Engineer: The target is sporulation protein Cse60 from Holdemania.

Target sequence: MIQVKVFDEQHEDDLTDSLNEFLAELDEKDVLSVQLATSHFSVIPEQLYSFSGMIVYRIKSAEAGSLNAGGDDDE

Starting minibinder: SEEKEQEILQAGTEAVFSAFESEEAAEEALEEINELEEIIDEEYKNFFDAMKFIATKILEARKSGAFGEAKENLESMAEALWNAVNQ

The two are predicted to dock like this:
């Protein structure tokens, strides 16, 4: 079945790390889409950044809650 | 049923697209998304996490004056989410 996970980080390297950690749990064939959005805006005199990601991926229906819940049980 | 869950998911994605219309529309979309999330099966709640995320980012961008810069990327995310629901 299809699942979706979102990522929101304040630093580009943190987004990269979070994405790669999640992708390492999947087979390449099960990754359907990776969407990235970098948003920045000025609050004078500063610039603020939001590094956002979304992964659309496939899993077996019996595993639907496990990957998204972050709950790992040893089996 | 799977057809009922599909209808709830589609209503949620329509709310995300409505959020692009105005700041008030984004606020109303978040309320609707939260209501739909209460009745969806647990295995689909991650889609509502994504819907709330996109709608929240739209609202934040409008309040900060950055919506014009953020709009295209947020639309692309909403489209990818819609495609995931309608596969």
């Amino acid at each position: 079945m299809i699942q979706v996970k979102v990522f929101d980080e304040q630093h580009e390297d943190d987004l990269t790390d979070s994405l790669n950690e999640f992708l390492a749990e999947l087979d390449e064939k099960d990754v359907l889409s990776v969407q990235l959005a970098t948003s920045h805006f000025s609050v004078i005199p500063e610039q603020l950044y939001s590094f956002s990601g979304m992964i659309v991926y496939r899993i077996k229906s019996a595993e639907a809650g496990s990957l998204n819940a972050g709950g790992d049980d040893d089996e | 049923s799977e057809e009922k869950e599909q209808e709830i998911l589609q209503a949620g994605t329509e709310a995300v697209f409505s959020a692009f219309e105005s700041e008030e529309a984004a606020e109303e979309a978040l309320e609707e998304i939260n209501e739909l999330e209460e009745i969806i099966d647990e295995e689909y709640k991650n889609f509502f996490d994504a819907m709330k995320f996109i709608a929240t980012k739209i609202l934040e961008a409008r309040k900060s004056g950055a919506f014009g810069e953020a709009k295209e990327n947020l639309e692309s995310m909403a489209e990818a989410l819609w495609n995931a629901v309608n596969q």

Analyst: All structures and outcomes here are predicted rather than measured, and real binding may differ.

Engineer: The first variant combines F47W and L81V. Binder Phe47 rests against target Ile2, Gln3 and Val4, and binder Leu81 also meets Val4. What happens?

Analyst: It ranks lower than the starting design, which remains the parent. No reliable binding arrangement emerges. Resizing both side chains may spoil the fit around target Val4, but neither edit can be singled out.

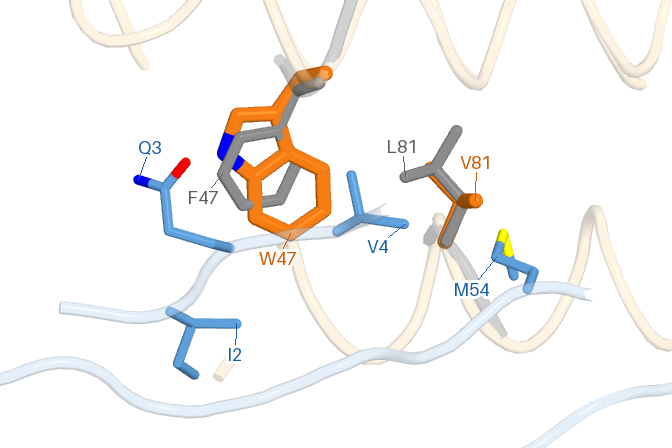
F47W and L81V near target Ile2, Gln3, Val4 and Met54, with old side chains gray, new ones orange and target residues blue. Throughout, dashed lines are the polar contacts of just the one model drawn; the text goes by what most predictions agree on, which may be fewer bonds.

Engineer: What about E60M, on helix 3? Glu60 has no lasting contact with the target.

Analyst: Computed binding is essentially unchanged. Methionine finds no steady partner either, which probably explains why, and the edit is dropped.

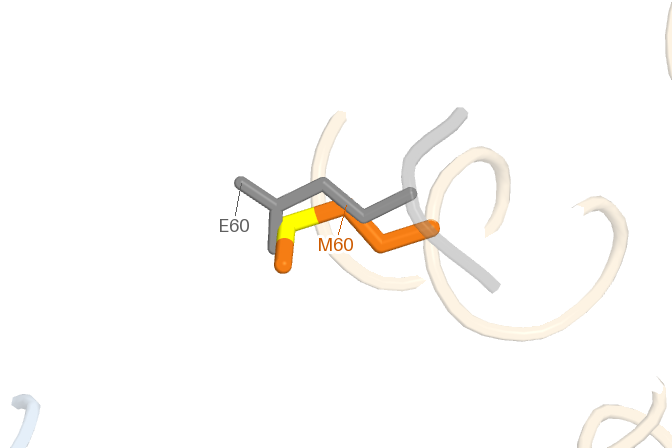
E60M, with no target residue close enough to draw.

Engineer: And A50W with A70Y? Ala50 grazes target Val4, Val6 and Met54, while Ala70 brushes target Ser39.

Analyst: The pair is disfavored by the calculation, and the binder's placement becomes uncertain. Either aromatic ring could be too bulky for a site that held a methyl group.

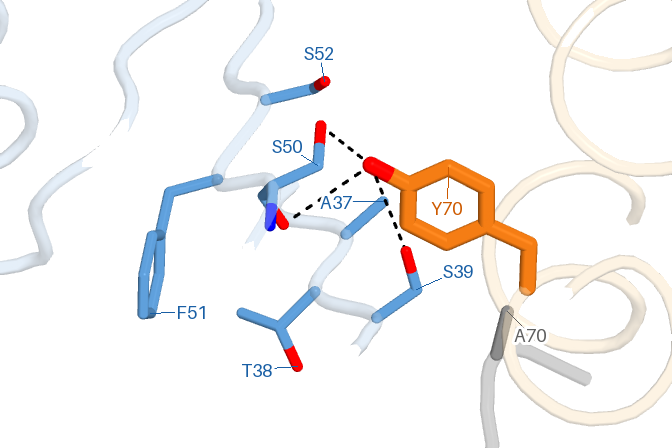
A70Y near target Ala37, Thr38, Ser39 and Ser50.

Engineer: Suppose we pair A50Q with L81M, replacing two side chains beside target Val4.

Analyst: Computed binding goes down, with no dependable model of the complex. Polar glutamine may suit this greasy patch poorly, though the methionine could also contribute.

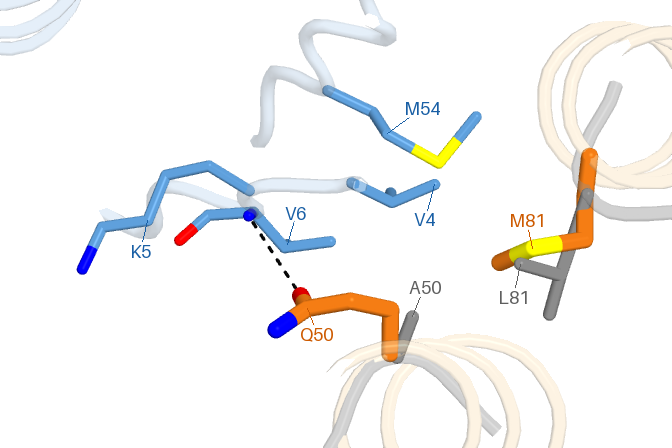
A50Q and L81M near target Val4, Lys5, Val6 and Met54.

Engineer: How does A50L fare alone, where alanine lightly meets target Val4, Val6 and Met54?

Analyst: It is predicted to diminish binding, and again the binder cannot be placed reliably. Leucine matches the hydrophobic surroundings, so size is the likelier problem. Crowding would also fit the tryptophan and glutamine variants.

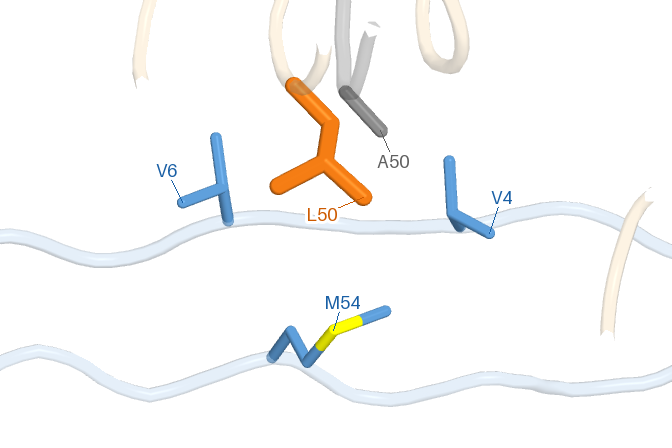
A50L beside target Val4, Val6 and Met54.

Engineer: E75K reverses a charge on helix 4, where Glu75 has no steady target partner. Any effect?

Analyst: It ranks about level with the parent and is not kept. Lysine also stays out of the interface, so the charge here seems to matter little.

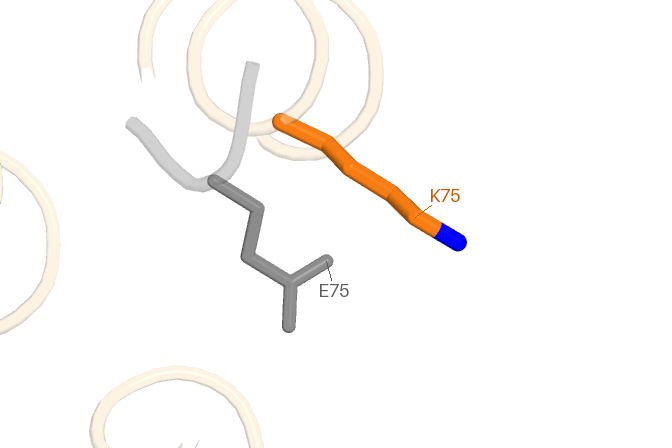
E75K, with no target residue near enough to show.

Engineer: Next come A66S and S76Q. Ala66 just reaches target His40, and Ser76 skims target Gln35.

Analyst: This variant is favored by the calculation and becomes the parent. Ser66 lies against His40 and hydrogen-bonds to its backbone, Gln76 still only skims Gln35, and binder Leu81 gains contact with target Met54. The new hydroxyl is a plausible cause, although the edits are not separated.

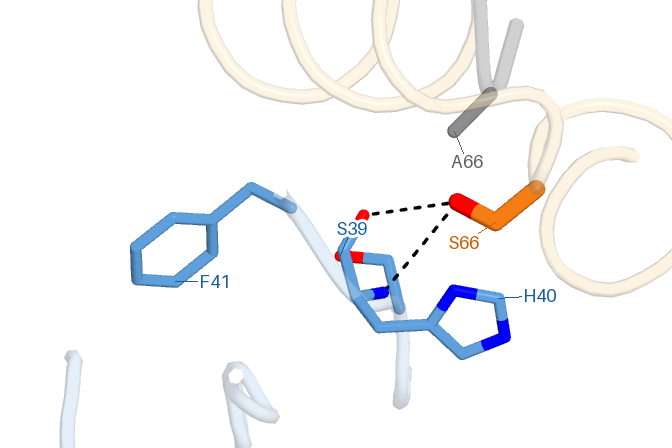
A66S beside target Ser39, His40 and Phe41.

Engineer: In that parent, binder Ala70 sits against target Ser39. What does A70D do?

Analyst: It is predicted to boost binding and is carried forward. Asp70 keeps the Ser39 contact and hydrogen-bonds to both the backbone and side chain of target His40. A carboxylate can accept several hydrogen bonds, which likely suits this polar spot. Binder Ser64 and Ser66 give up their bonds to the His40 backbone, while Ser64 gains one to target Ser42. Binder Tyr44 and Glu60 now meet target Met1 and Phe41, respectively.

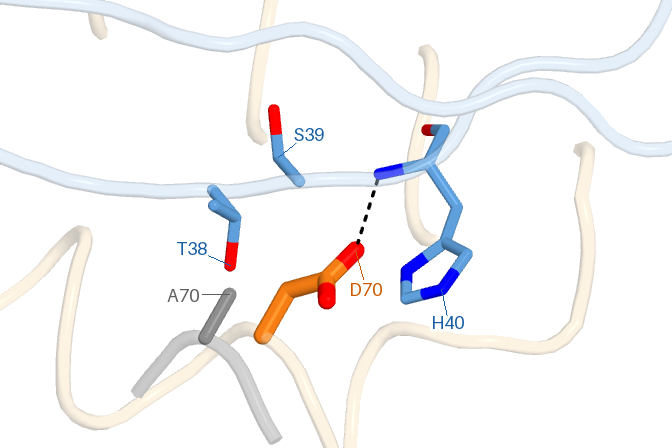
A70D beside target Thr38, Ser39 and His40.

Engineer: Consider F53L with E79Q. Phe53 covers target Val6, Phe7, Asp8 and Ser52, whereas Glu79 has no regular contact.

Analyst: Computed binding goes up, and both edits join the parent. Leu53 retains only Val6 and Asp8, and Gln79 stays unengaged. Binder Lys57 now nestles against target Ser50, though binder Asn46 loses a hydrogen bond to target Gln3. The smaller leucine may let helix 3 settle better on the target's strands, but removing the charge at 79 could also help.

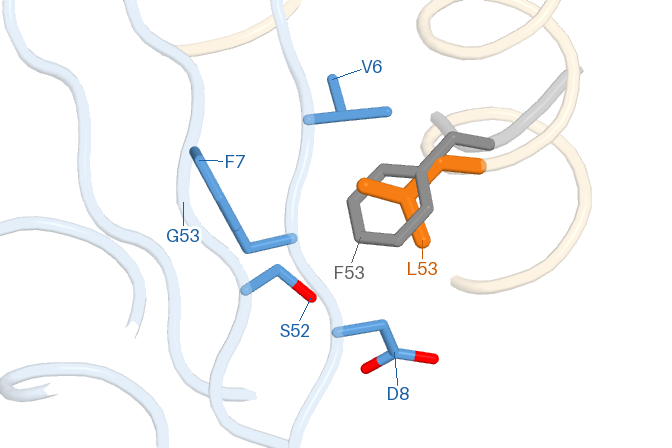
F53L near target Val6, Phe7, Asp8 and Ser52.

Engineer: What of L53F with D70N? Leu53 contacts target Val6 and Asp8, and Asp70 bonds to target His40.

Analyst: That ranks far lower. Phe53 regains target Ser52, but Asn70 only grazes target Thr38, Ser39 and His40, without the hydrogen bonds. A neutral amide may be a poor substitute for the carboxylate, although restoring phenylalanine may share the blame.

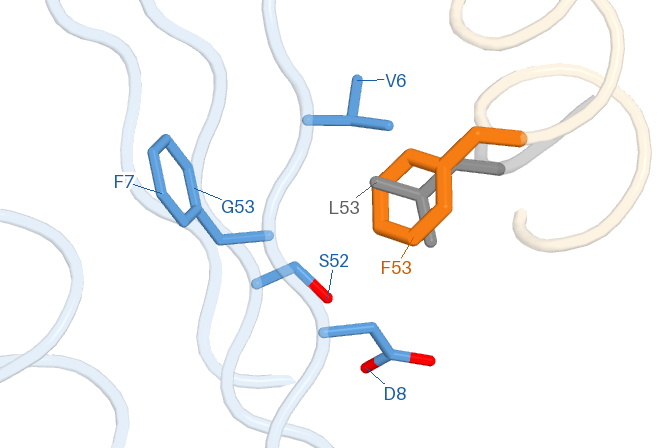
L53F near target Val6, Phe7, Asp8 and Ser52.

Engineer: And Q76L, where glutamine makes glancing contact with target Gln35?

Analyst: Computed binding holds roughly steady, so Gln76 stays. Leucine's contact is just as marginal, probably burying too little surface to matter.

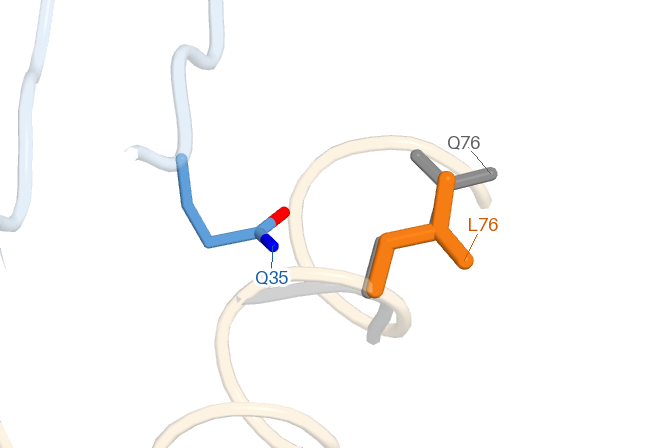
Q76L beside target Gln35.

Engineer: How about E60T with L81V? Glu60 leans on target Phe41, and Leu81 on target Met54.

Analyst: The calculation strongly disfavors it. Thr60 scarcely reaches target Ser39 and Phe41, while Val81 still meets Met54. Binder Phe47 also loses target Ile2, and binder Lys57 its close fit against target Ser50. Shorter, beta-branched residues have less reach and suit helices less well, so either edit might unsettle the interface.

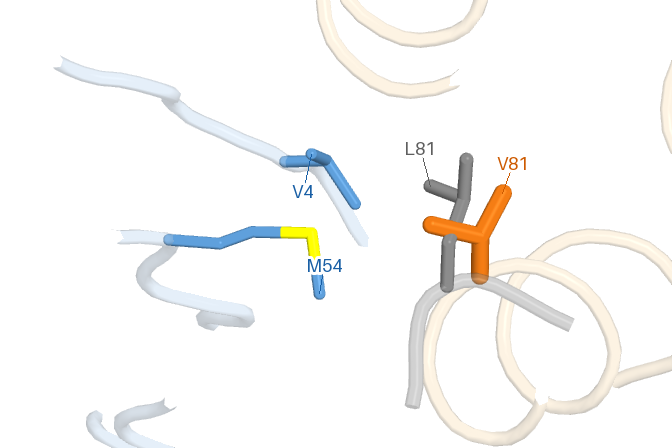
L81V near target Val4 and Met54.

Engineer: A61Q replaces a helix 3 alanine that brushes target His40. What follows?

Analyst: Computed binding goes down. Gln61 forms a hydrogen bond to target Ser39, but binder Ser64 loses its bond to target Ser42, and binder Phe47 and Lys57 lose some packing. Accommodating the longer side chain may shift the helix, costing more than the new bond provides.

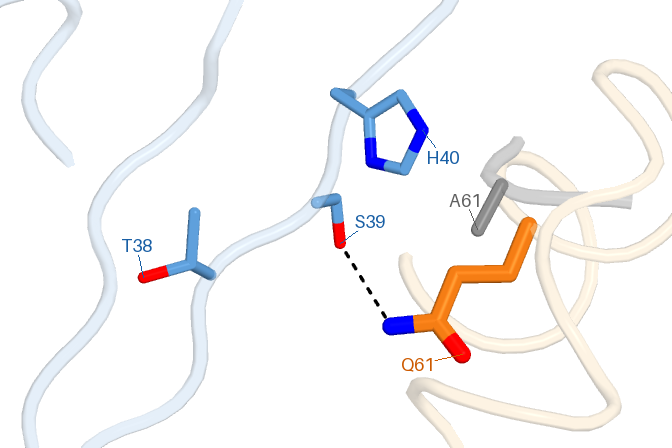
A61Q beside target Thr38, Ser39 and His40.

Engineer: Take L53I with K57Y. Leu53 touches target Val6 and Asp8, while Lys57 forms a salt bridge with Asp8 and a hydrogen bond to target Ser50.

Analyst: Together they are predicted to diminish binding sharply, and no trustworthy arrangement remains. Tyrosine cannot supply the salt bridge, which is a likely cause, though isoleucine's branching may also hurt.

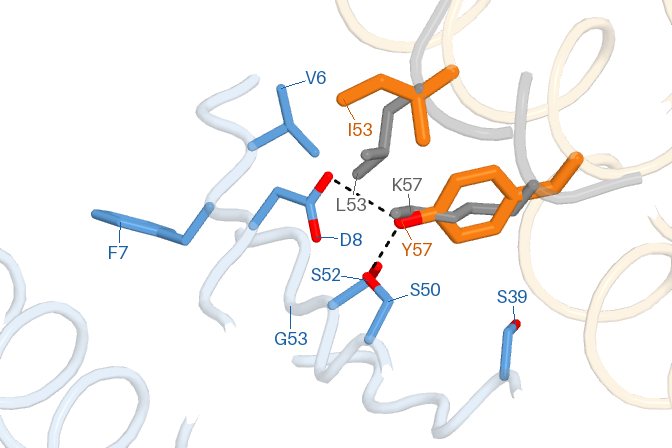
K57Y and L53I near target Val6, Asp8, Ser50 and Ser52.

Engineer: What happens with E69S and L81M? Glu69 lightly touches target His40, and Leu81 rests on target Met54.

Analyst: The variant ranks lower than the parent. Both new residues keep those contacts, yet binder Ser64 loses hydrogen bonds to target Ser42 and Gln47. The contacts at the edited positions do not explain the result.

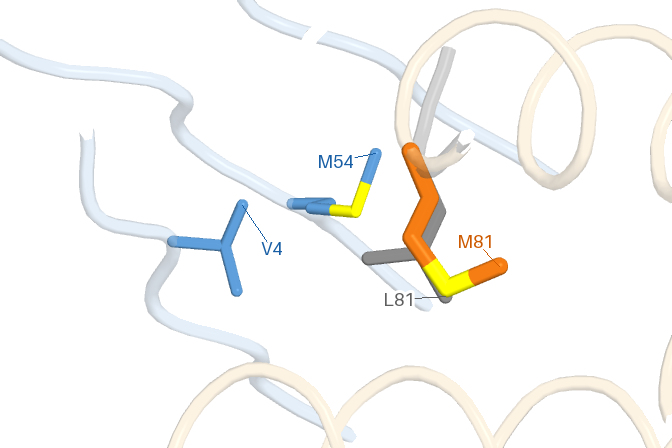
L81M near target Val4 and Met54.

Engineer: And A61Y with D70Y? Ala61 sits at the edge of target His40, while Asp70 bonds to that residue's backbone and side chain.

Analyst: Computed binding goes down steeply. Tyr61 hydrogen-bonds to target Ser39 and Ser50. Tyr70 lies against target Thr38 and Ser39 and keeps the His40 backbone bond, but not the side-chain one. Binder Ser64 loses its bonds to target Ser42 and Gln47, suggesting that one or both rings displace the polar network.

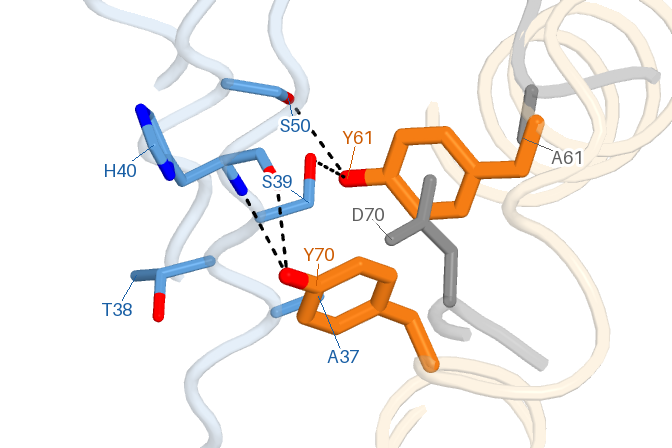
D70Y and A61Y near target Thr38, Ser39, His40 and Ser50.

Engineer: Which design ranks highest overall?

Analyst: The one carrying F53L, A66S, A70D, S76Q and E79Q. It ranks far higher than the start, and its interface is predicted with confidence.

Final sequence: SEEKEQEILQAGTEAVFSAFESEEAAEEALEEINELEEIIDEEYKNFFDAMKLIATKILEARKSGSFGEDKENLEQMAQALWNAVNQ

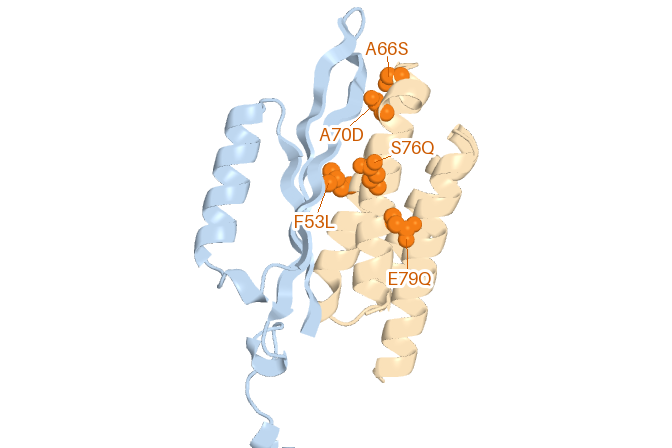
The final complex, with the target pale blue, the binder pale orange and side chains that differ from the start as orange spheres.

Engineer: So what does this target want from a binder?

Analyst: The predictions favor two helices laying hydrophobic side chains across its strands. On binder helix 3, Phe47 covers target Ile2, Gln3 and Val4, and Leu53 meets target Val6 and Asp8. On helix 4, Met77 spans target Gln35 to Ala37 and Ser52 to Met54, while Leu81 and Ala84 meet target Met54 and Val56, respectively.

They also favor well-placed polar groups: lysine at binder position 57 for target Asp8, serine at 64 for target Ser42 and Gln47, and aspartate at 70 for target His40, with binder Ser66 alongside. Asp70 has the clearest support, because its gain comes from a single edit.

The calculation prefers small alanines at binder positions 50 and 61, even when a larger residue at 61 adds a hydrogen bond. Replacing binder Lys57, Asp70 or Leu81 also looks best avoided, though that evidence comes from paired edits. Peripheral binder positions 75 and 76 tolerate the edits tried, with no predicted gain.